# Shaping a minibinder for the RNase III domain

Target, the RNase III domain of Mycoplasmoides gallisepticum ribonuclease 3: LELLLKKFKVVTNNIGLYEEALTHNSYANEMHLKYNYQRLEFLGDAIINKIVAEYLFNHSDSSEGEMTKDRIKIIQSNTLIKAATQLELINYIRVGEGLKIAPLSPKILEDIFEAFIGAMYLDQG

Starting design, an 85-residue minibinder: QTLKERLEQSPEYRRLRMEFATPMILFAALNTDDDDDSVEDVFTFESREDLIKLAKNPKYGEYGAKAVNSFIEKSQAILDELKAQ

Backbone model:
Amino acid sequence: LELLLKKFKVVTNNIGLYEEALTHNSYANEMHLKYNYQRLEFLGDAIINKIVAEYLFNHSDSSEGEMTKDRIKIIQSNTLIKAATQLELINYIRVGEGLKIAPLSPKILEDIFEAFIGAMYLDQG
Amino acid sequence: QTLKERLEQSPEYRRLRMEFATPMILFAALNTDDDDDSVEDVFTFESREDLIKLAKNPKYGEYGAKAVNSFIEKSQAILDELKAQ
């Protein structure tokens, strides 16, 4: 994980935020951890929505309806899944043994992207 | 301490970089089906010249070009404020 953060020039004194963001509940249950990515996902969802809405507001004269349509297109599940892949997060997701024998569900990739953004928000600002 | 170092340590600038990188990653994911898995350049740029290359990179599209131009303006505003101190 430290190598990934170094690659993206993320300087942090709290790598635990990123470890938490990359922890699926199946792993947390097996390892008896008190955390998983869900709270960071909740925060990250709000942060992503705010950033994209502000972008659209500042860079177009479009109506509210058109901005809503564009925001949905940008933040749709497929976009978030591909974003998680482009960040190379797949290899750092901690999952329980039952999930290691198959490809991860697209839902997990989507959730991890949002959690990663939530972690960055708390750490970088 | 150099002006560049002061800028990079600024909480306002660090937040601006995170708020820049997030949509740029999404724009790359939206605009291409390519197998180029790298969006490193949205994190690693160090100069205005690097930002100009980002704005011209078709991976990020027109949305990305506008985001880069806005980032340049906002980062210059932060730098100007630091110079006045």
């Amino acid at each position: 994980l430290e190598l990934l953060l170094k690659k993206f020039k993320v300087v942090t004194n709290n790598i635990g935020l990123y470890e938490e963001a990359l922890t699926h509940n199946s792993y947390a249950n097996e390892m008896h951890l008190k955390y998983n990515y869900q709270r960071l996902e909740f925060l990250g969802d709000a942060i992503i929505n705010k950033i994209v809405a502000e972008y659209l507001f500042n860079h177009s004269d479009s109506s509210e309806g058109e901005m809503t349509k564009d925001r949905i297109k940008i933040i749709q599940s497929n976009t978030l899944i591909k974003a998680a892949t482009q960040l190379e997060l797949i290899n750092y997701i901690r999952v329980g043994e039952g999930l290691k024998i198959a490809p991860l569900s697209p839902k997990i990739l989507e959730d991890i992207f949002e959690a990663f953004i939530g972690a960055m928000y708390l750490d970088q600002g | 301490q150099t002006l560049k170092e002061r800028l990079e340590q600024s909480p306002e600038y660090r937040r601006l970089r995170m708020e820049f990188a997030t949509p740029m990653i999404l724009f790359a994911a939206l605009n291409t089906d390519d197998d180029d898995d790298s969006v490193e350049d949205v994190f690693t740029f160090e100069s205005r010249e690097d930002l100009i290359k980002l704005a011209k990179n078709p991976k990020y599209g027109e949305y990305g070009a506008k985001a880069v131009n806005s980032f340049i303006e906002k980062s210059q505003a932060i730098l100007d404020e630091l110079k006045a101190q």

The binder's central helix, helix 2, lies across a hydrophobic target surface that includes I51, I74, F113 and M120. Helix 3 meets target K7, F8 and K9, while helix 5 reaches target Y55 and H59. Every structure and outcome here is a prediction, with no affinity measurement behind it.

Each variant edits the incumbent, the best design so far. Target residues are labelled as such; all others are the binder's.

## The rim of the interface

L30 touches target K73, V39 target Q86, E40 target K7 and F8, and S70 target H59. What does L30→Q/V39→D/E40→D/S70→D do?

Result: The variant is a poorer predicted binder than the start. Q30 hydrogen-bonds to the backbone of target K73, but the aspartates make little or no contact. Lost packing probably outweighs the new bond.

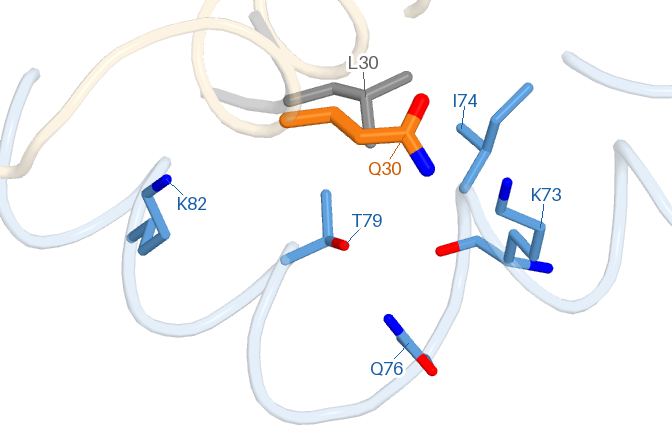
L30→Q near target K73, I74 and T79, with the old side chain gray, the new one orange and target residues blue. Throughout, dashed lines are the polar contacts of just the one model drawn; the description keeps to bonds found in a majority of the models.

F43 in helix 3 rests on target F8 and L87, and Y63 in helix 5 on target Y55 and I74. How does F43→L/Y63→L fare?

Result: It scores level with the start, which stays. L43 keeps target F8 and L63 keeps target Y55, each losing its other partner. Neither position seems to require an aromatic ring.

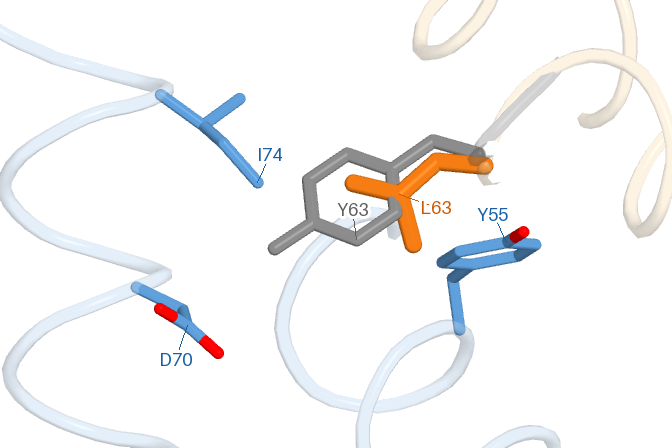
Y63→L beside target Y55, D70 and I74.

With E40 against target K7 and F8, and S70 against target H59, what comes of E40→I/S70→D?

Result: This is a better predicted binder and becomes the incumbent. Both positions keep their partners, and helix 2 adds contacts with target Q124 and G125. Isoleucine may suit the ring of target F8 better than glutamate does, but neither edit is tested alone.

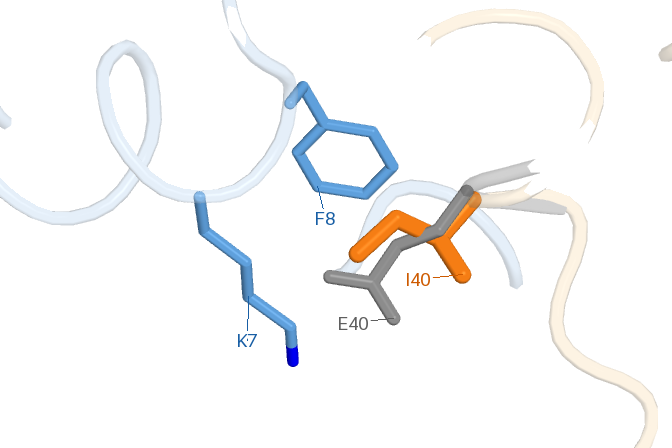
E40→I beside target K7 and F8.

A28 in helix 2 grazes target Q86, and Y63 contacts target Y55 and I74. What is the effect of A28→S/Y63→R?

Result: Predicted binding is essentially unchanged, and the incumbent stays. S28 hydrogen-bonds to target Q86, while R63 trades target I74 for a salt bridge with target D70. The new polar bonds may only repay lost packing and displaced water.

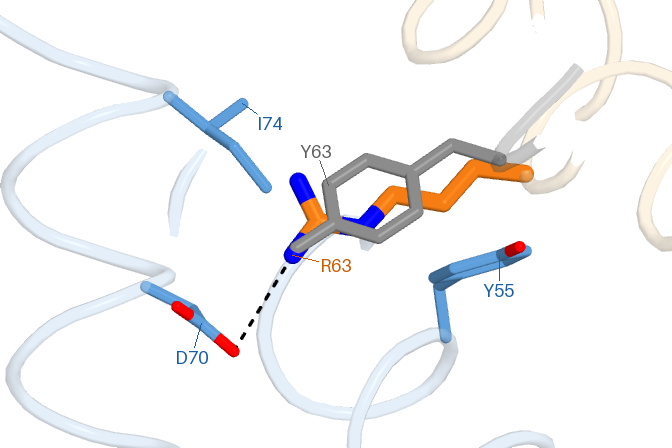
Y63→R with target Y55, D70 and I74.

Loop residue S38 has no stable partner, I40 touches target K7 and F8, Y63 target Y55 and I74, and K66 target Y55 and H59. What about S38→D/I40→D/Y63→R/K66→E?

Result: The variant scores slightly below the incumbent. D40 and R63 form salt bridges with target K7 and D70 respectively, E66 hydrogen-bonds to target Y55, and D38 stays free. The edited residues give up packing on target F8, I74 and H59, which may offset those gains.

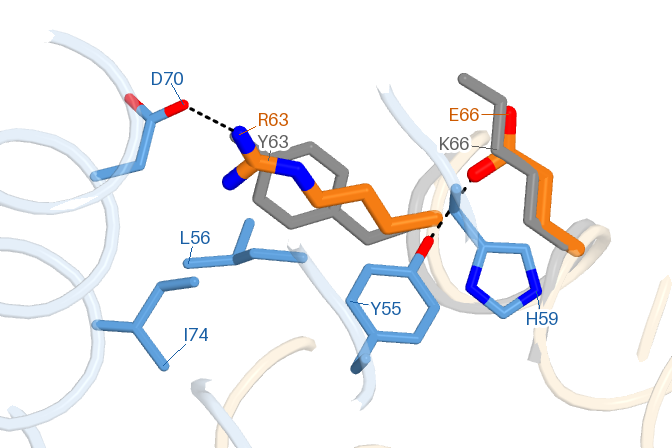
Y63→R and K66→E near target Y55, H59 and D70.

A28 skims target Q86, I40 meets target K7 and F8, T44 target K9, and Y63 target Y55 and I74. Where does A28→K/I40→D/T44→S/Y63→M land?

Result: It scores about even with the incumbent and is not kept. K28 remains marginal, D40 pairs with target K7, the S44 backbone bonds to target K9, and M63 preserves tyrosine's contacts. Isoleucine at 40 therefore looks replaceable.

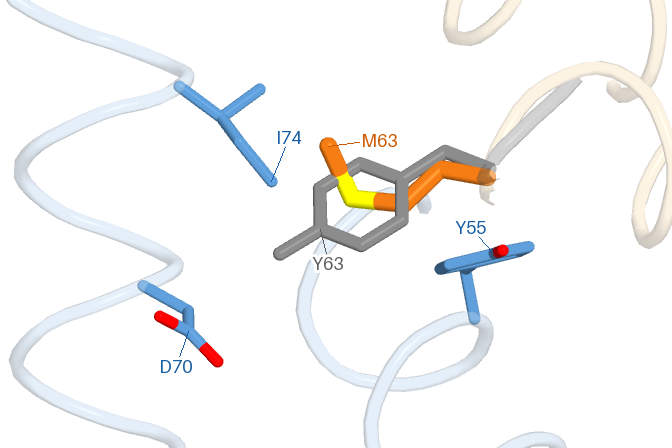
Y63→M with target Y55, D70 and I74.

## The central helix and its neighbours

R15 hydrogen-bonds to the backbone of target Y121 and Q124, while L30, further along helix 2, leans on target K73. What follows from R15→Y/L30→D?

Result: The pair is predicted to impair binding greatly. Y15 still touches target Y121 but loses the hydrogen bonds, and D30 forms a salt bridge with target K73. That bridge apparently cannot replace arginine's bonds and leucine's nonpolar surface, though their shares are unclear.

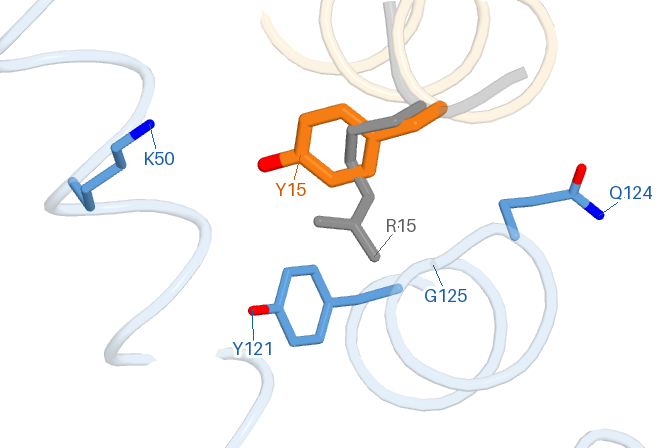
R15→Y near target K50, Y121, Q124 and G125.

T22 sits on target I51 and I117, L30 on target K73, V39 on target Q86, and F43 on target F8, V10 and L87. How does T22→V/L30→E/V39→D/F43→V compare?

Result: It scores far below the incumbent. V22 keeps its partners and E30 hydrogen-bonds to target T79, but D39 disengages and V43 no longer reaches target V10 or L87. Reduced hydrophobic coverage is a plausible cause, as is the cost of shielding E30's charge from water.

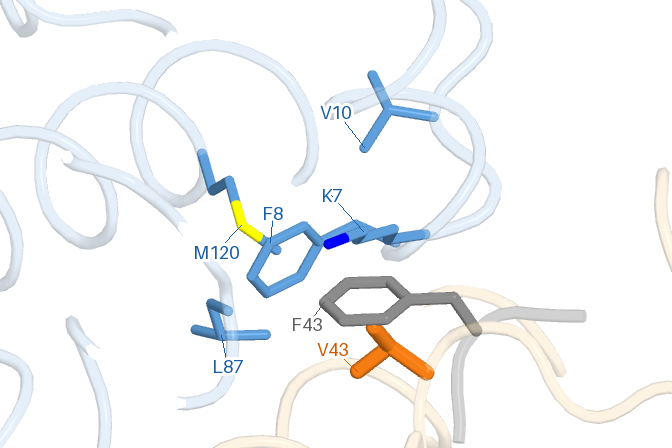
F43→V among target F8, V10, L87 and M120.

R15 bonds to the backbone of target Y121 and Q124, and loop residue T32 bonds to target K82 through both backbone and side chain. What does R15→Y/T32→D change?

Result: This is a poorer predicted binder. Y15 lies against target Y121 and G125 without hydrogen bonds, and D32 keeps only the backbone bond. Both Y15 variants suffer, suggesting that arginine's flexible reach to backbone carbonyls matters, although neither isolates it.

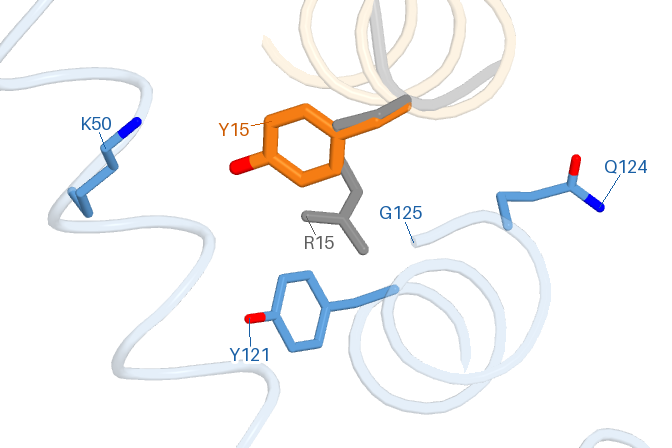
R15→Y beside target Y121, Q124 and G125.

P11 touches target G125, E19 pairs with target K50, I25 nestles against target A83, L87 and F113, and A29 against target T79, K82 and A83. What happens with P11→N/E19→V/I25→E/A29→T?

Result: The variant is a far poorer predicted binder. It cannot be placed reliably on the target, so its contacts are unknown. Burying a charge at 25 is a likely problem, but crowding at 29 or losing the E19 salt bridge could contribute.

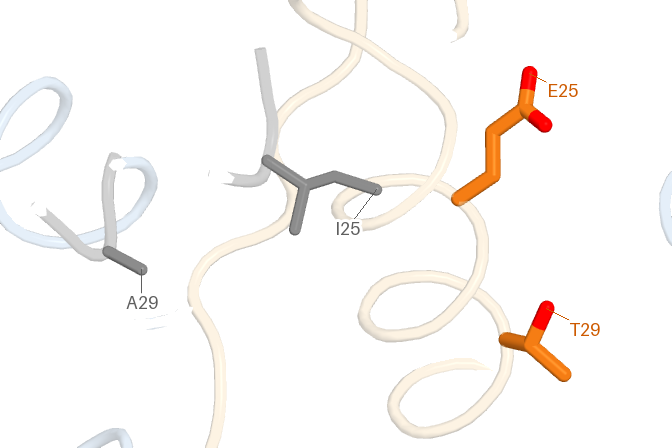
A29→T and I25→E, with the old binder overlaid on the new pose.

F27 contacts target Y55 and I74, A28 brushes target Q86, I40 meets target K7 and F8, and F43 target F8, V10 and L87. How does F27→V/A28→Y/I40→P/F43→W do?

Result: Predicted binding hardly moves, and the incumbent stays. V27 keeps only target I74, Y28 and P40 touch target Q86, and W43 spans target F8 and M120. New packing seems to balance what is lost.

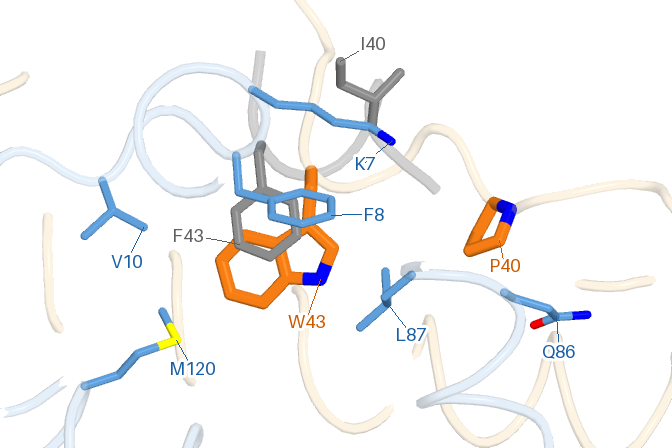
F43→W and I40→P near target F8, Q86, L87 and M120.

## Around target Y55, Q86 and K9

P23 in helix 2 touches target I51, D37 grazes target Q86, K56 in helix 4 has no stable partner, and Y63 meets target Y55 and I74. What does P23→L/D37→A/K56→E/Y63→R bring?

Result: It scores slightly above the incumbent, and all four edits carry forward. L23 reaches target I51, V52 and Y55, R63 pairs with target D70, and A37 and E56 make no lasting contact. Earlier R63 variants show no gain, so L23 is the likelier contributor: leucine offers more nonpolar surface than proline and suits a helix better.

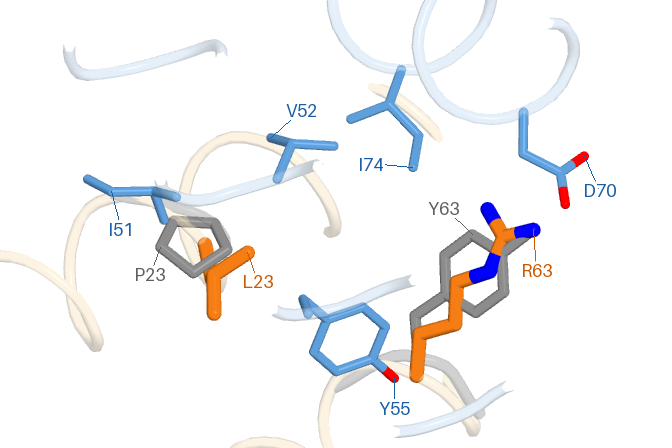
Y63→R and P23→L with target I51, V52, Y55 and D70.

A21 in helix 2, S38 in the loop and V42 in helix 3 lack stable target contacts, and A28 only skims target Q86. What is the effect of A21→R/A28→S/S38→N/V42→A?

Result: These edits are predicted to improve binding and make the new incumbent. S28 hydrogen-bonds to target Q86, R21 lightly brushes target F8, K9, V10 and Q124, N38 grazes target Q86 and E88, and A42 stays clear. Nearby, R17 gains a hydrogen bond to target Q124. S28 brings no gain in its earlier pairing, so R21 may be helping, but the contacts do not settle the cause.

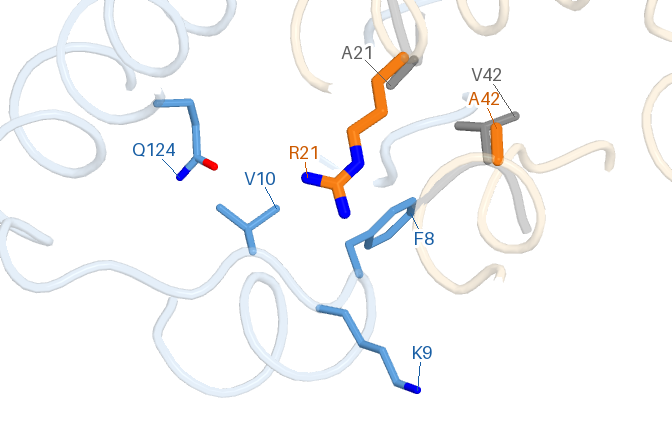
A21→R and V42→A with target F8, K9, V10 and Q124.

R21 brushes target F8, K9, V10 and Q124, S28 bonds to target Q86, and D50 and A84 have no steady target partner. How does R21→K/S28→K/D50→E/A84→N fare?

Result: The variant scores below the incumbent. K21 grazes only target K9, K28 touches target Q86 without a hydrogen bond, and R17 loses its bond to target Q124. Since an earlier variant tolerates K28, the loss of arginine's broad head group at 21 is the stronger suspect.

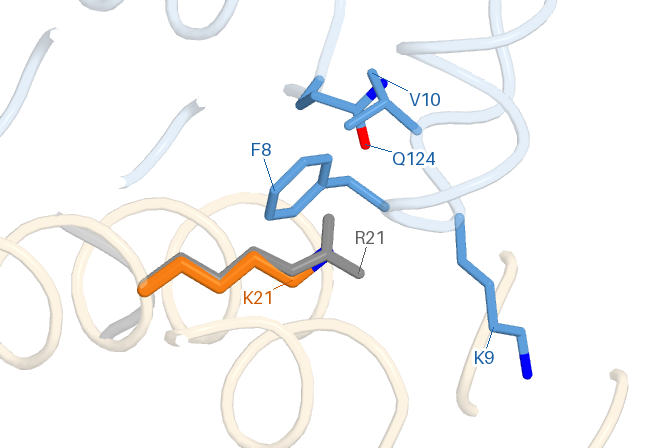
R21→K near target F8, K9, V10 and Q124.

S28 and T32 hydrogen-bond to target Q86, D34 grazes it, and K66 lies on target Y55 and H59. What comes of S28→L/T32→Q/D34→R/K66→Y?

Result: It is a comparable predicted binder, and the incumbent stays. L28 rests on target Q86, Q32 keeps the backbone bond to target K82, R34 remains peripheral, and Y66 touches target H59. The side-chain hydrogen bonds to target Q86 appear replaceable.

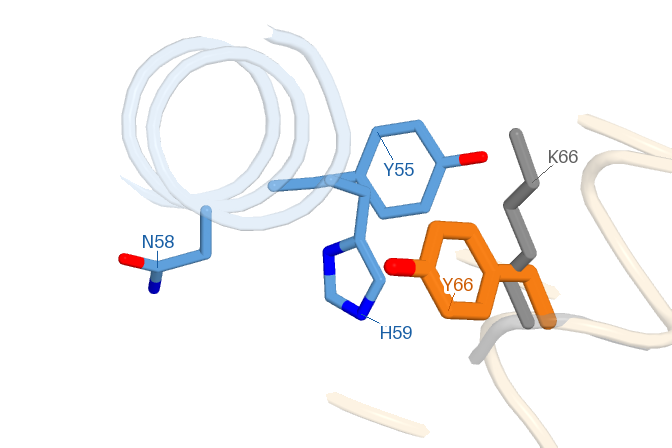
K66→Y beside target Y55, N58 and H59.

## The whole interface

The best design carries A21→R/P23→L/A28→S/D37→A/S38→N/E40→I/V42→A/K56→E/Y63→R/S70→D. It is a far better predicted binder than the start, with a confidently modelled interface.

Final sequence: QTLKERLEQSPEYRRLRMEFRTLMILFSALNTDDDDANVIDAFTFESREDLIKLAENPKYGERGAKAVNDFIEKSQAILDELKAQ

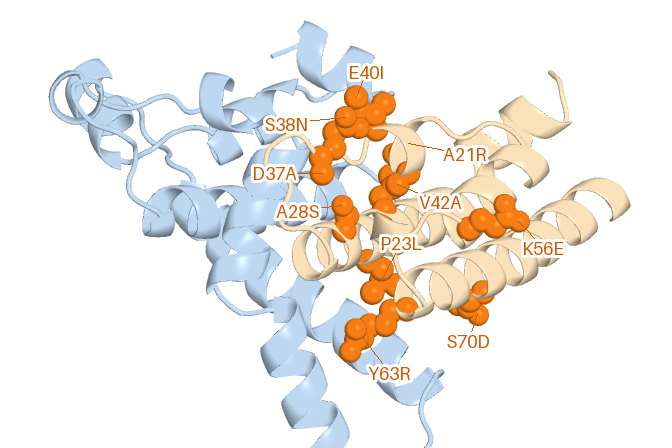
The final complex, with the target pale blue, the binder pale orange and side chains that differ from the start as orange spheres.

What does this target want from a binder? The predictions favor a largely nonpolar face on helix 2, where M18, T22, I25, L26 and a small A29 cover the surface around target I51, A83 and F113. They lean toward leucine at 23 and 30. Along its edge, they favor R15 bonding to the target backbone and probably arginine at 21, with E19 kept beside target K50.

The rim is more permissive. Position 43 accepts phenylalanine, leucine or tryptophan against target F8, and positions 28, 40 and 63 take varied side chains, although I40 and D70 together score above the starting pair.

Because the edits come in groups, the cautions are inferences. The predictions disfavor tyrosine at 15, polar or acidic residues at 30, and possibly a charge at 25, aspartate at 39 or valine at 43. Trading packing for a salt bridge brings no dependable predicted gain.